Designing a minibinder against a Streptomyces WhiB family regulator

The target is a WhiB family transcriptional regulator from Streptomyces. The binding site lies in its C-terminal portion, where loops meet strand and helix residues.

Target sequence: MNRLHDLRAPDTAARAYHWRDDAACFGRAALFLPRKDYGPEYLASTLKAKRICENCPVRKACLDEAMATERADGEGGRAGVRGGLTPRERTARYSRQRRGIPEPATLLDQYLRRTEALDDGHVRWTVSTNNIAYLGRQYTPMQLAWALATRREPEGLLRTGCGLAGCVAAEHLTDAAMRRARSHTKRYAA

Starting binder: MTALEKRKEEVREAFLSYVEEHNGDKKKVSFSLANFVETNSGEFNDEEFDELVELFEELISLL

Predicted starting complex, target first:
Amino acid sequence: MNRLHDLRAPDTAARAYHWRDDAACFGRAALFLPRKDYGPEYLASTLKAKRICENCPVRKACLDEAMATERADGEGGRAGVRGGLTPRERTARYSRQRRGIPEPATLLDQYLRRTEALDDGHVRWTVSTNNIAYLGRQYTPMQLAWALATRREPEGLLRTGCGLAGCVAAEHLTDAAMRRARSHTKRYAA
Amino acid sequence: MTALEKRKEEVREAFLSYVEEHNGDKKKVSFSLANFVETNSGEFNDEEFDELVELFEELISLL
């Protein structure tokens, strides 16, 4: 059984140390087990969870345990962000491991190297390079943020609506489908 | 000239530059131009940005 709650906080002081005792995600299960796997709340919580995992002193141990317990489970048999990776990312990692393919620098690693988190949920793109390559595909900064935050391909081009130059926060991104939905909603607003 | 009209001119100029740089390769031109249009997209509202997207699609369709 592969559930995020397998990463529970330690019970009582009577038991031996476990690496989970130092996990940065302690007490924040809601960020790591979102109710939906799409939409703005999912985008925001998933990216926030990934940032917590990036600074977690036991991230590698957490990911190793997730991979070992989940093994050949498909995406639907995996749950939540574990060790900094979503179920989709862990599924892809398992596939590469089975085929003996080395792990590239992850999309998250590439994003974090090129971004700076700001107040009020903004994320600034901090470098001049705007072409990010991963597994034979190229990403714009916004496409990279979108790919980290969603399961679906964007429709058309991505727009940030926050007004901050260079912002690539997934919470601020819209694709054509989302913009159409906003336009429809505005027609019904009173 | 409005800011949107100036931006459309910049998009057309960028398109021609990318076509020359990539020898008309549709995938490479499409990626480069998409990146250009998405850059500073917050300067424009949804309607203005969607006009830029229409221009993007029109230009790529020439390839």

Residues numbered 130 and above belong to the target, and lower numbers to the 63-residue minibinder. The binder's second and third helices and their connecting loop face target N130, N131, Q138 to M142, L157 to T160, R179 and R182. All structures and binding outcomes here are computed, not measured. Each step mutates the working design, the best so far, and is compared with it.

Step 1. F44→D and N45→Q change the binder's loop, where the F44 backbone hydrogen-bonds to target R159 and N45 only grazes it. The variant is a poorer predicted binder. Both contacts persist, so they do not explain the decline.

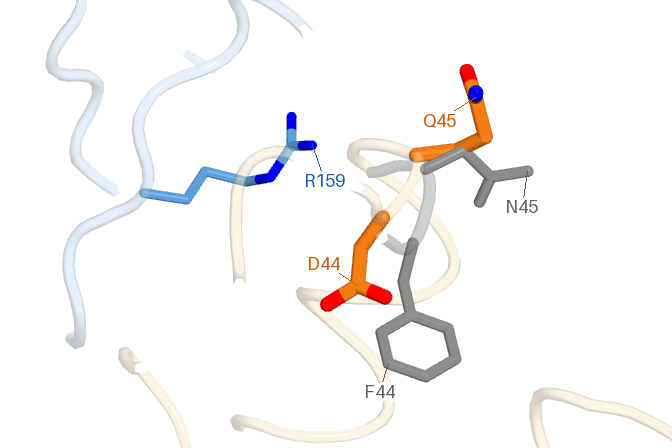
F44→D and N45→Q near target R159, with old side chains gray, new ones orange and target residues blue. In every panel, a dashed line is a polar contact in that particular model; the text follows the consensus of the predictions, so the two can differ.

Step 2. F31→Q and E38→Y alter the second helix. F31 rests against target N131, Q138, Y139 and T140, while E38 hydrogen-bonds to T140 and the L158 backbone and lies against M142 and L158. Predicted affinity decreases sharply, and the binder has no reliable placement. Losing either the aromatic ring or the carboxylate could be responsible.

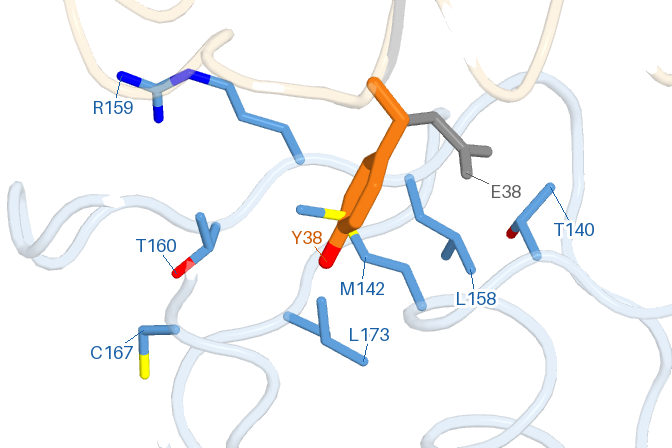
E38→Y, overlaid on the working design's pose, near target T140, M142 and L158.

Step 3. T39→S removes a methyl group from a second-helix residue with no persistent target contact. Predicted binding is essentially unchanged. Serine makes no lasting contact either, and T39 stays.

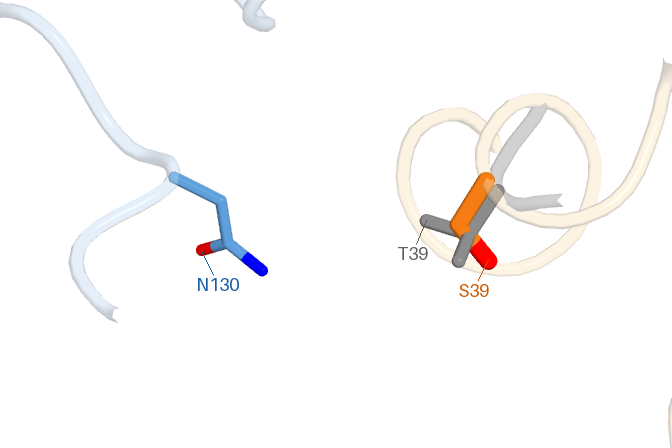
T39→S beside target N130.

Step 4. F31→D and S41→D introduce acids. F31 covers target N131 and Q138 to T140, and loop residue S41 touches R159 and hydrogen-bonds to the T160 backbone. The pair is predicted to impair binding severely, leaving the pose uncertain. A small, charged aspartate probably cannot replace the ring's broad surface, though S41→D may contribute.

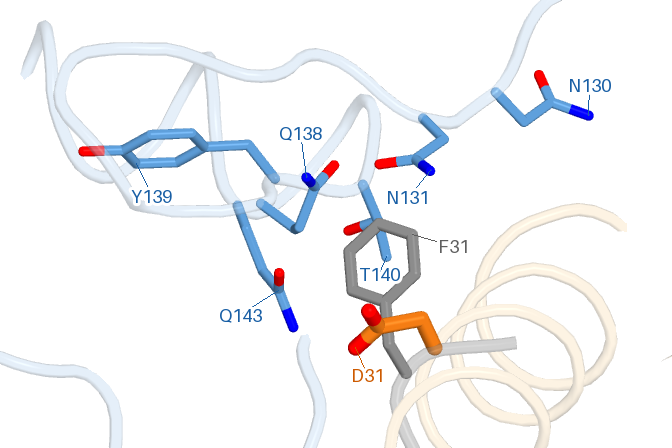
F31→D among target N131, Q138, Y139 and T140.

Step 5. E38→M and F56→V replace the glutamate bonded to target T140 and L158 and a third-helix ring that leans on L157. This is a much poorer predicted binder, with no dependable docking position. Methionine lacks the carboxylate's hydrogen bonding and valine has less reach than phenylalanine, so either could matter.

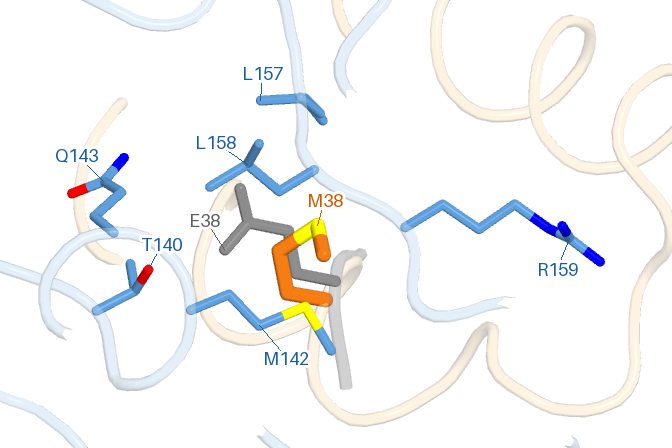
E38→M, superposed on the working design's pose, near target T140, M142 and L158.

Step 6. E38→K alone reverses the charge on the side chain linking target T140 and L158. Predicted affinity decreases steeply, and no convincing complex forms. Lysine cannot accept hydrogen bonds as glutamate does, and its charge may be unwelcome near the target's arginines. Loss of the carboxylate could likewise explain steps 2 and 5.

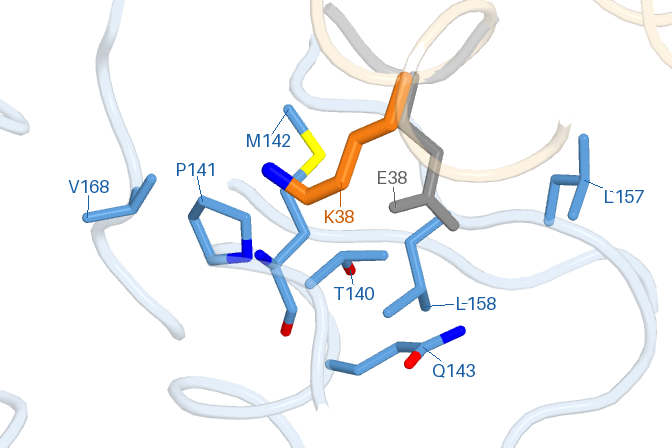
E38→K, placed on the working design's pose, near target T140, M142 and L158.

Step 7. F49→Q replaces a third-helix ring nestled among target L157, L158, R159 and R179. The mutation is predicted to impair binding. Glutamine hydrogen-bonds to R159 and lies against it, but loses the other partners. Binder E38 also slips from L158 toward L157. The new polar contacts, including a D50 salt bridge to R159, apparently cannot repay the lost nonpolar packing.

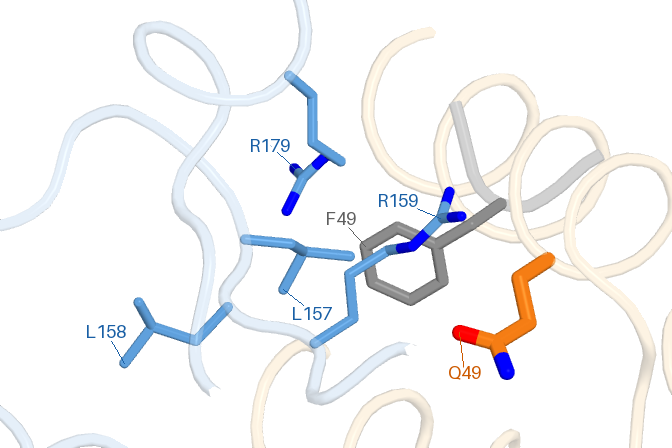
F49→Q with target L157, L158, R159 and R179.

Step 8. E38→R replaces the hydrogen-bonding partner of target T140 and L158, while G42→A adds a methyl to a loop residue that skims R159, T160 and G163. Predicted affinity decreases greatly, and the binding mode is unresolved. The resemblance to E38→K points toward the arginine, although alanine's effect is not separated.

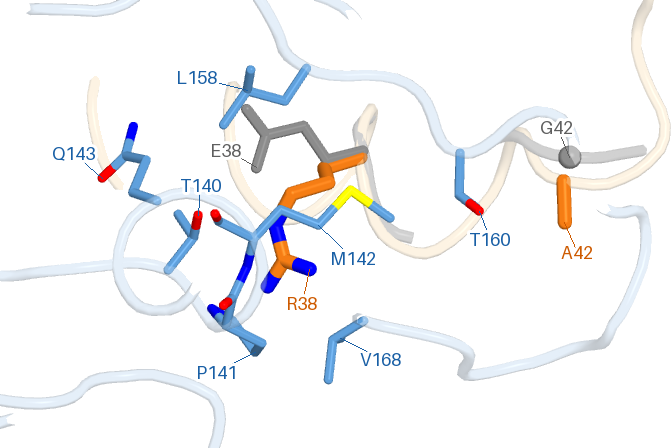
E38→R and G42→A, overlaid on the working design's pose, near target T140, L158 and T160.

Step 9. D46→E and V53→I enlarge third-helix residues. D46 forms salt bridges with target R159 and R182 and touches R179, and V53 sits against L157. The result is a poorer predicted binder. E46 keeps only the R182 bridge, and I53 merely brushes L157 and R179. Binder S41 loses its contacts and F49 leaves L157, suggesting that the added bulk disturbs the fit.

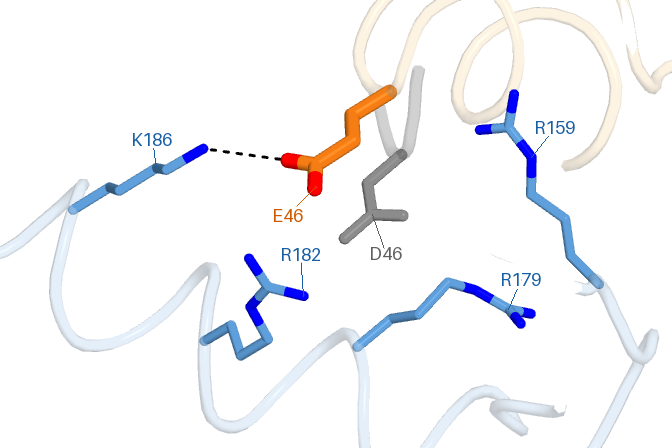
D46→E with target R159, R179, R182 and K186.

Step 10. D46→E is paired with F56→Y, changing the acid between target R159 and R182 and the ring on L157. Predicted affinity decreases. Y56 retains L157, but E46 again bridges only to R182. Binder N40 gains a hydrogen bond to the G166 backbone, while F49 loses L158 and D50 loses its R179 salt bridge. The shared mutation suggests that glutamate is too long at 46, though it is never tested alone.

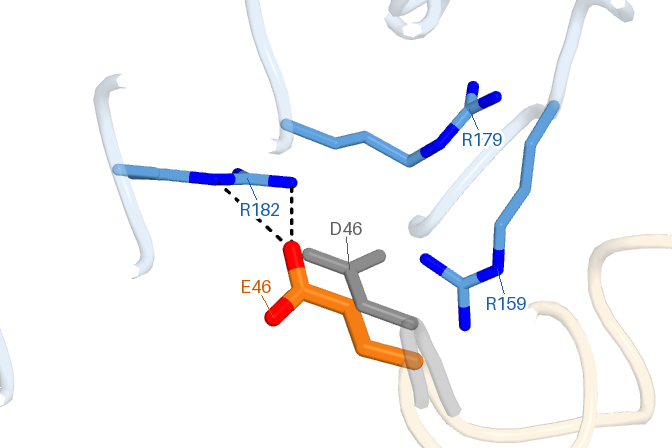
D46→E near target R159, R179 and R182.

Step 11. N35→D changes a second-helix amide that hydrogen-bonds to the backbone of target N130 and rests on N130 and T140. The variant is a better predicted binder and becomes the working design. Aspartate keeps the packing and now hydrogen-bonds to the N130 side chain. A charged acceptor of nearly the same shape plausibly makes a better partner for that amide.

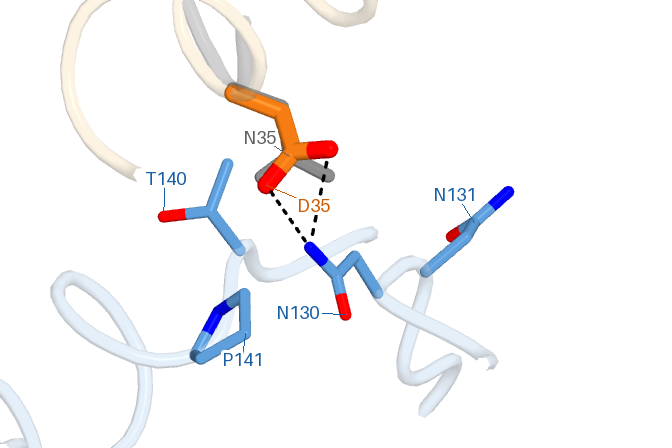
N35→D beside target N130, N131 and T140.

Step 12. A34→H and F56→Q alter residues near target L157, which A34 hardly reaches and F56 lies against. Together they are predicted to impair binding drastically, with no trustworthy pose. Histidine may crowd the interface, or glutamine may cover the leucine poorly.

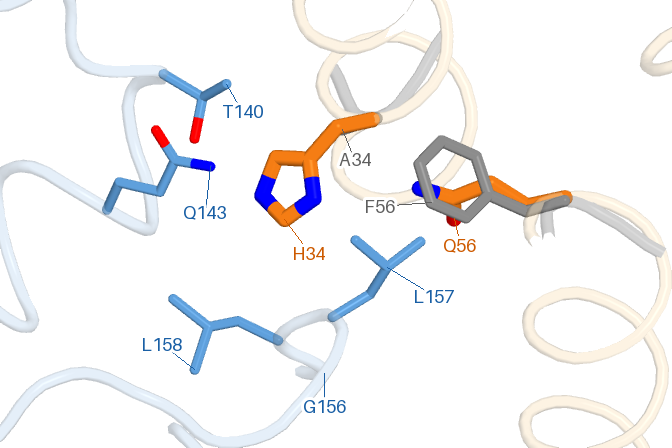
A34→H and F56→Q, superposed on the working design's pose, near target T140, Q143 and L157.

Step 13. E38→K and F49→S replace the glutamate bonded to target T140 and L158 and the ring among L157 to R159 and R179. This is a far poorer predicted binder whose position cannot be settled. That fits steps 6 and 7, where each position was changed separately.

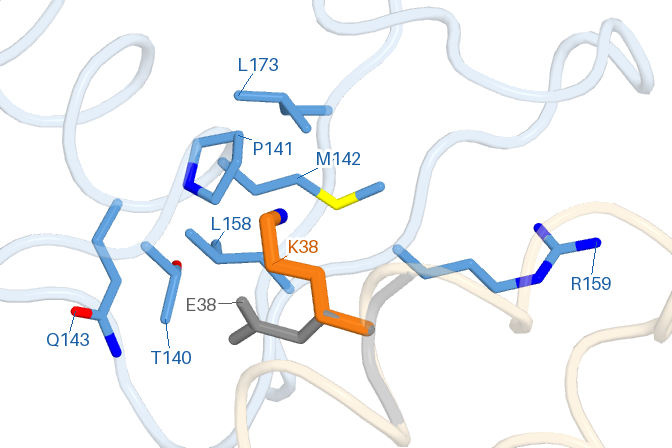
E38→K, placed on the working design's pose, near target T140, M142 and L158.

Step 14. F31→W enlarges the ring covering target N131 and Q138 to T140. Predicted affinity holds about level, and F31 stays. Tryptophan keeps those contacts, reaches N130 and hydrogen-bonds to the Y139 backbone. However, binder D35 loses T140 and S41 loses its bond to T160, so gains and losses may cancel.

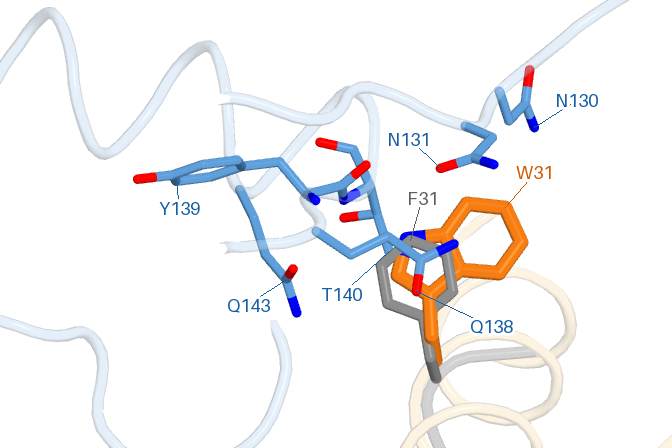
F31→W among target N130, N131 and Q138 to T140.

Step 15. G42→A and F56→Y change the glycine that grazes target T160 and G163 and the ring on L157. The pair is predicted to improve binding and is carried forward. A42 sits against A165, and Y56 keeps L157. Binder E38 gains contact with L157 and T39 hydrogen-bonds to N130, while S41 releases R159 and T160. The methyl may seat the loop better, but neither mutation is isolated. Their presence in steps 8 and 10 suggests that the accompanying mutations caused those declines.

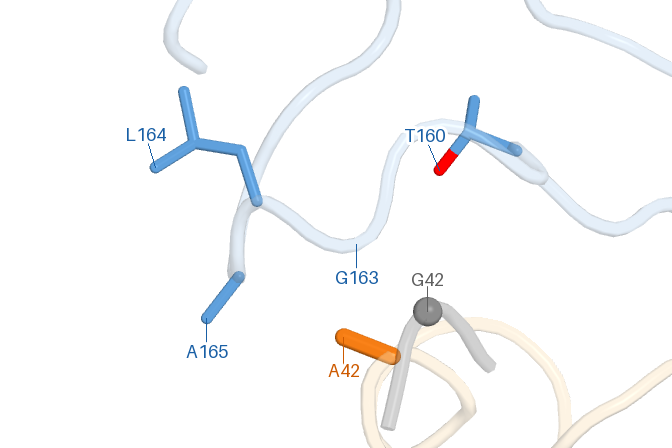
G42→A near target T160, G163, L164 and A165.

Step 16. F31→L puts an aliphatic side chain in place of the ring on target N131 and Q138 to T140. Predicted affinity decreases. Leucine no longer reaches T140, and binder T39 loses its N130 hydrogen bond, although S41 regains R159. Since tryptophan is tolerated, this patch seems to need a broad aromatic face.

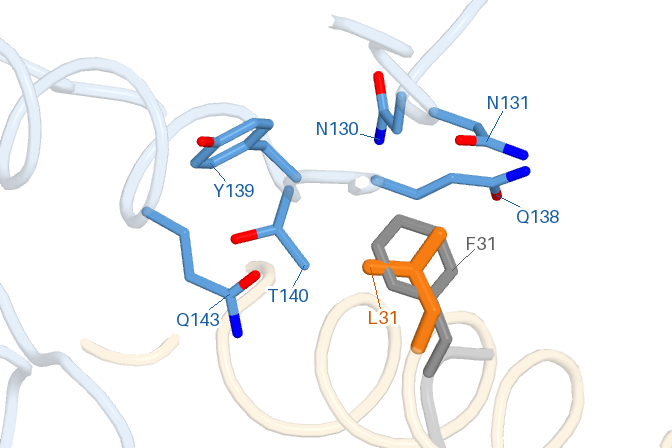
F31→L among target N131 and Q138 to T140.

The best design overall comes from step 15 and carries N35→D, G42→A and F56→Y. It is a much better predicted binder than the starting design, with a confidently modelled interface.

Final binder: MTALEKRKEEVREAFLSYVEEHNGDKKKVSFSLADFVETNSAEFNDEEFDELVELYEELISLL

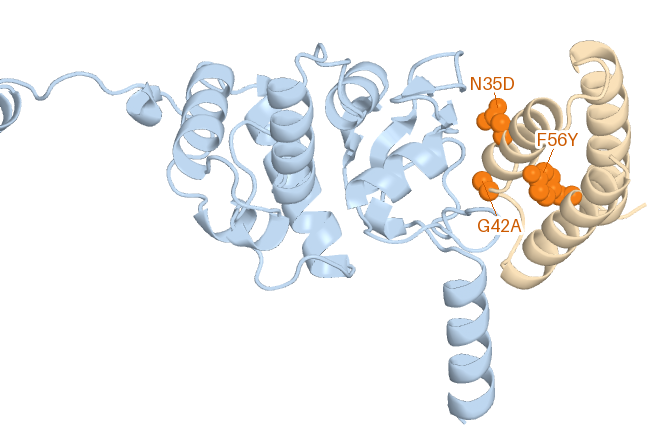
The final complex, with the target pale blue, the binder pale orange and side chains that differ from the start as orange spheres.

On the binder's second helix, the predictions favor an aromatic ring at 31 over target N131 and Q138 to T140, aspartate at 35 for N130, and glutamate at 38 for T140 and the L158 backbone. On the third helix, they favor phenylalanine at 49 against L157 to R159 and R179, and retaining D46 and D50 opposite R159 and R179. V37, V53 and an aromatic residue at 56 cover L157. Alanine at 42, facing A165, is favored together with tyrosine at 56.

The predictions argue most strongly against replacing E38, and also against smaller or polar residues at 31 and 49. On evidence from paired mutations only, they disfavor lengthening D46, removing the ring at 56, and combining D44 with Q45 in the loop.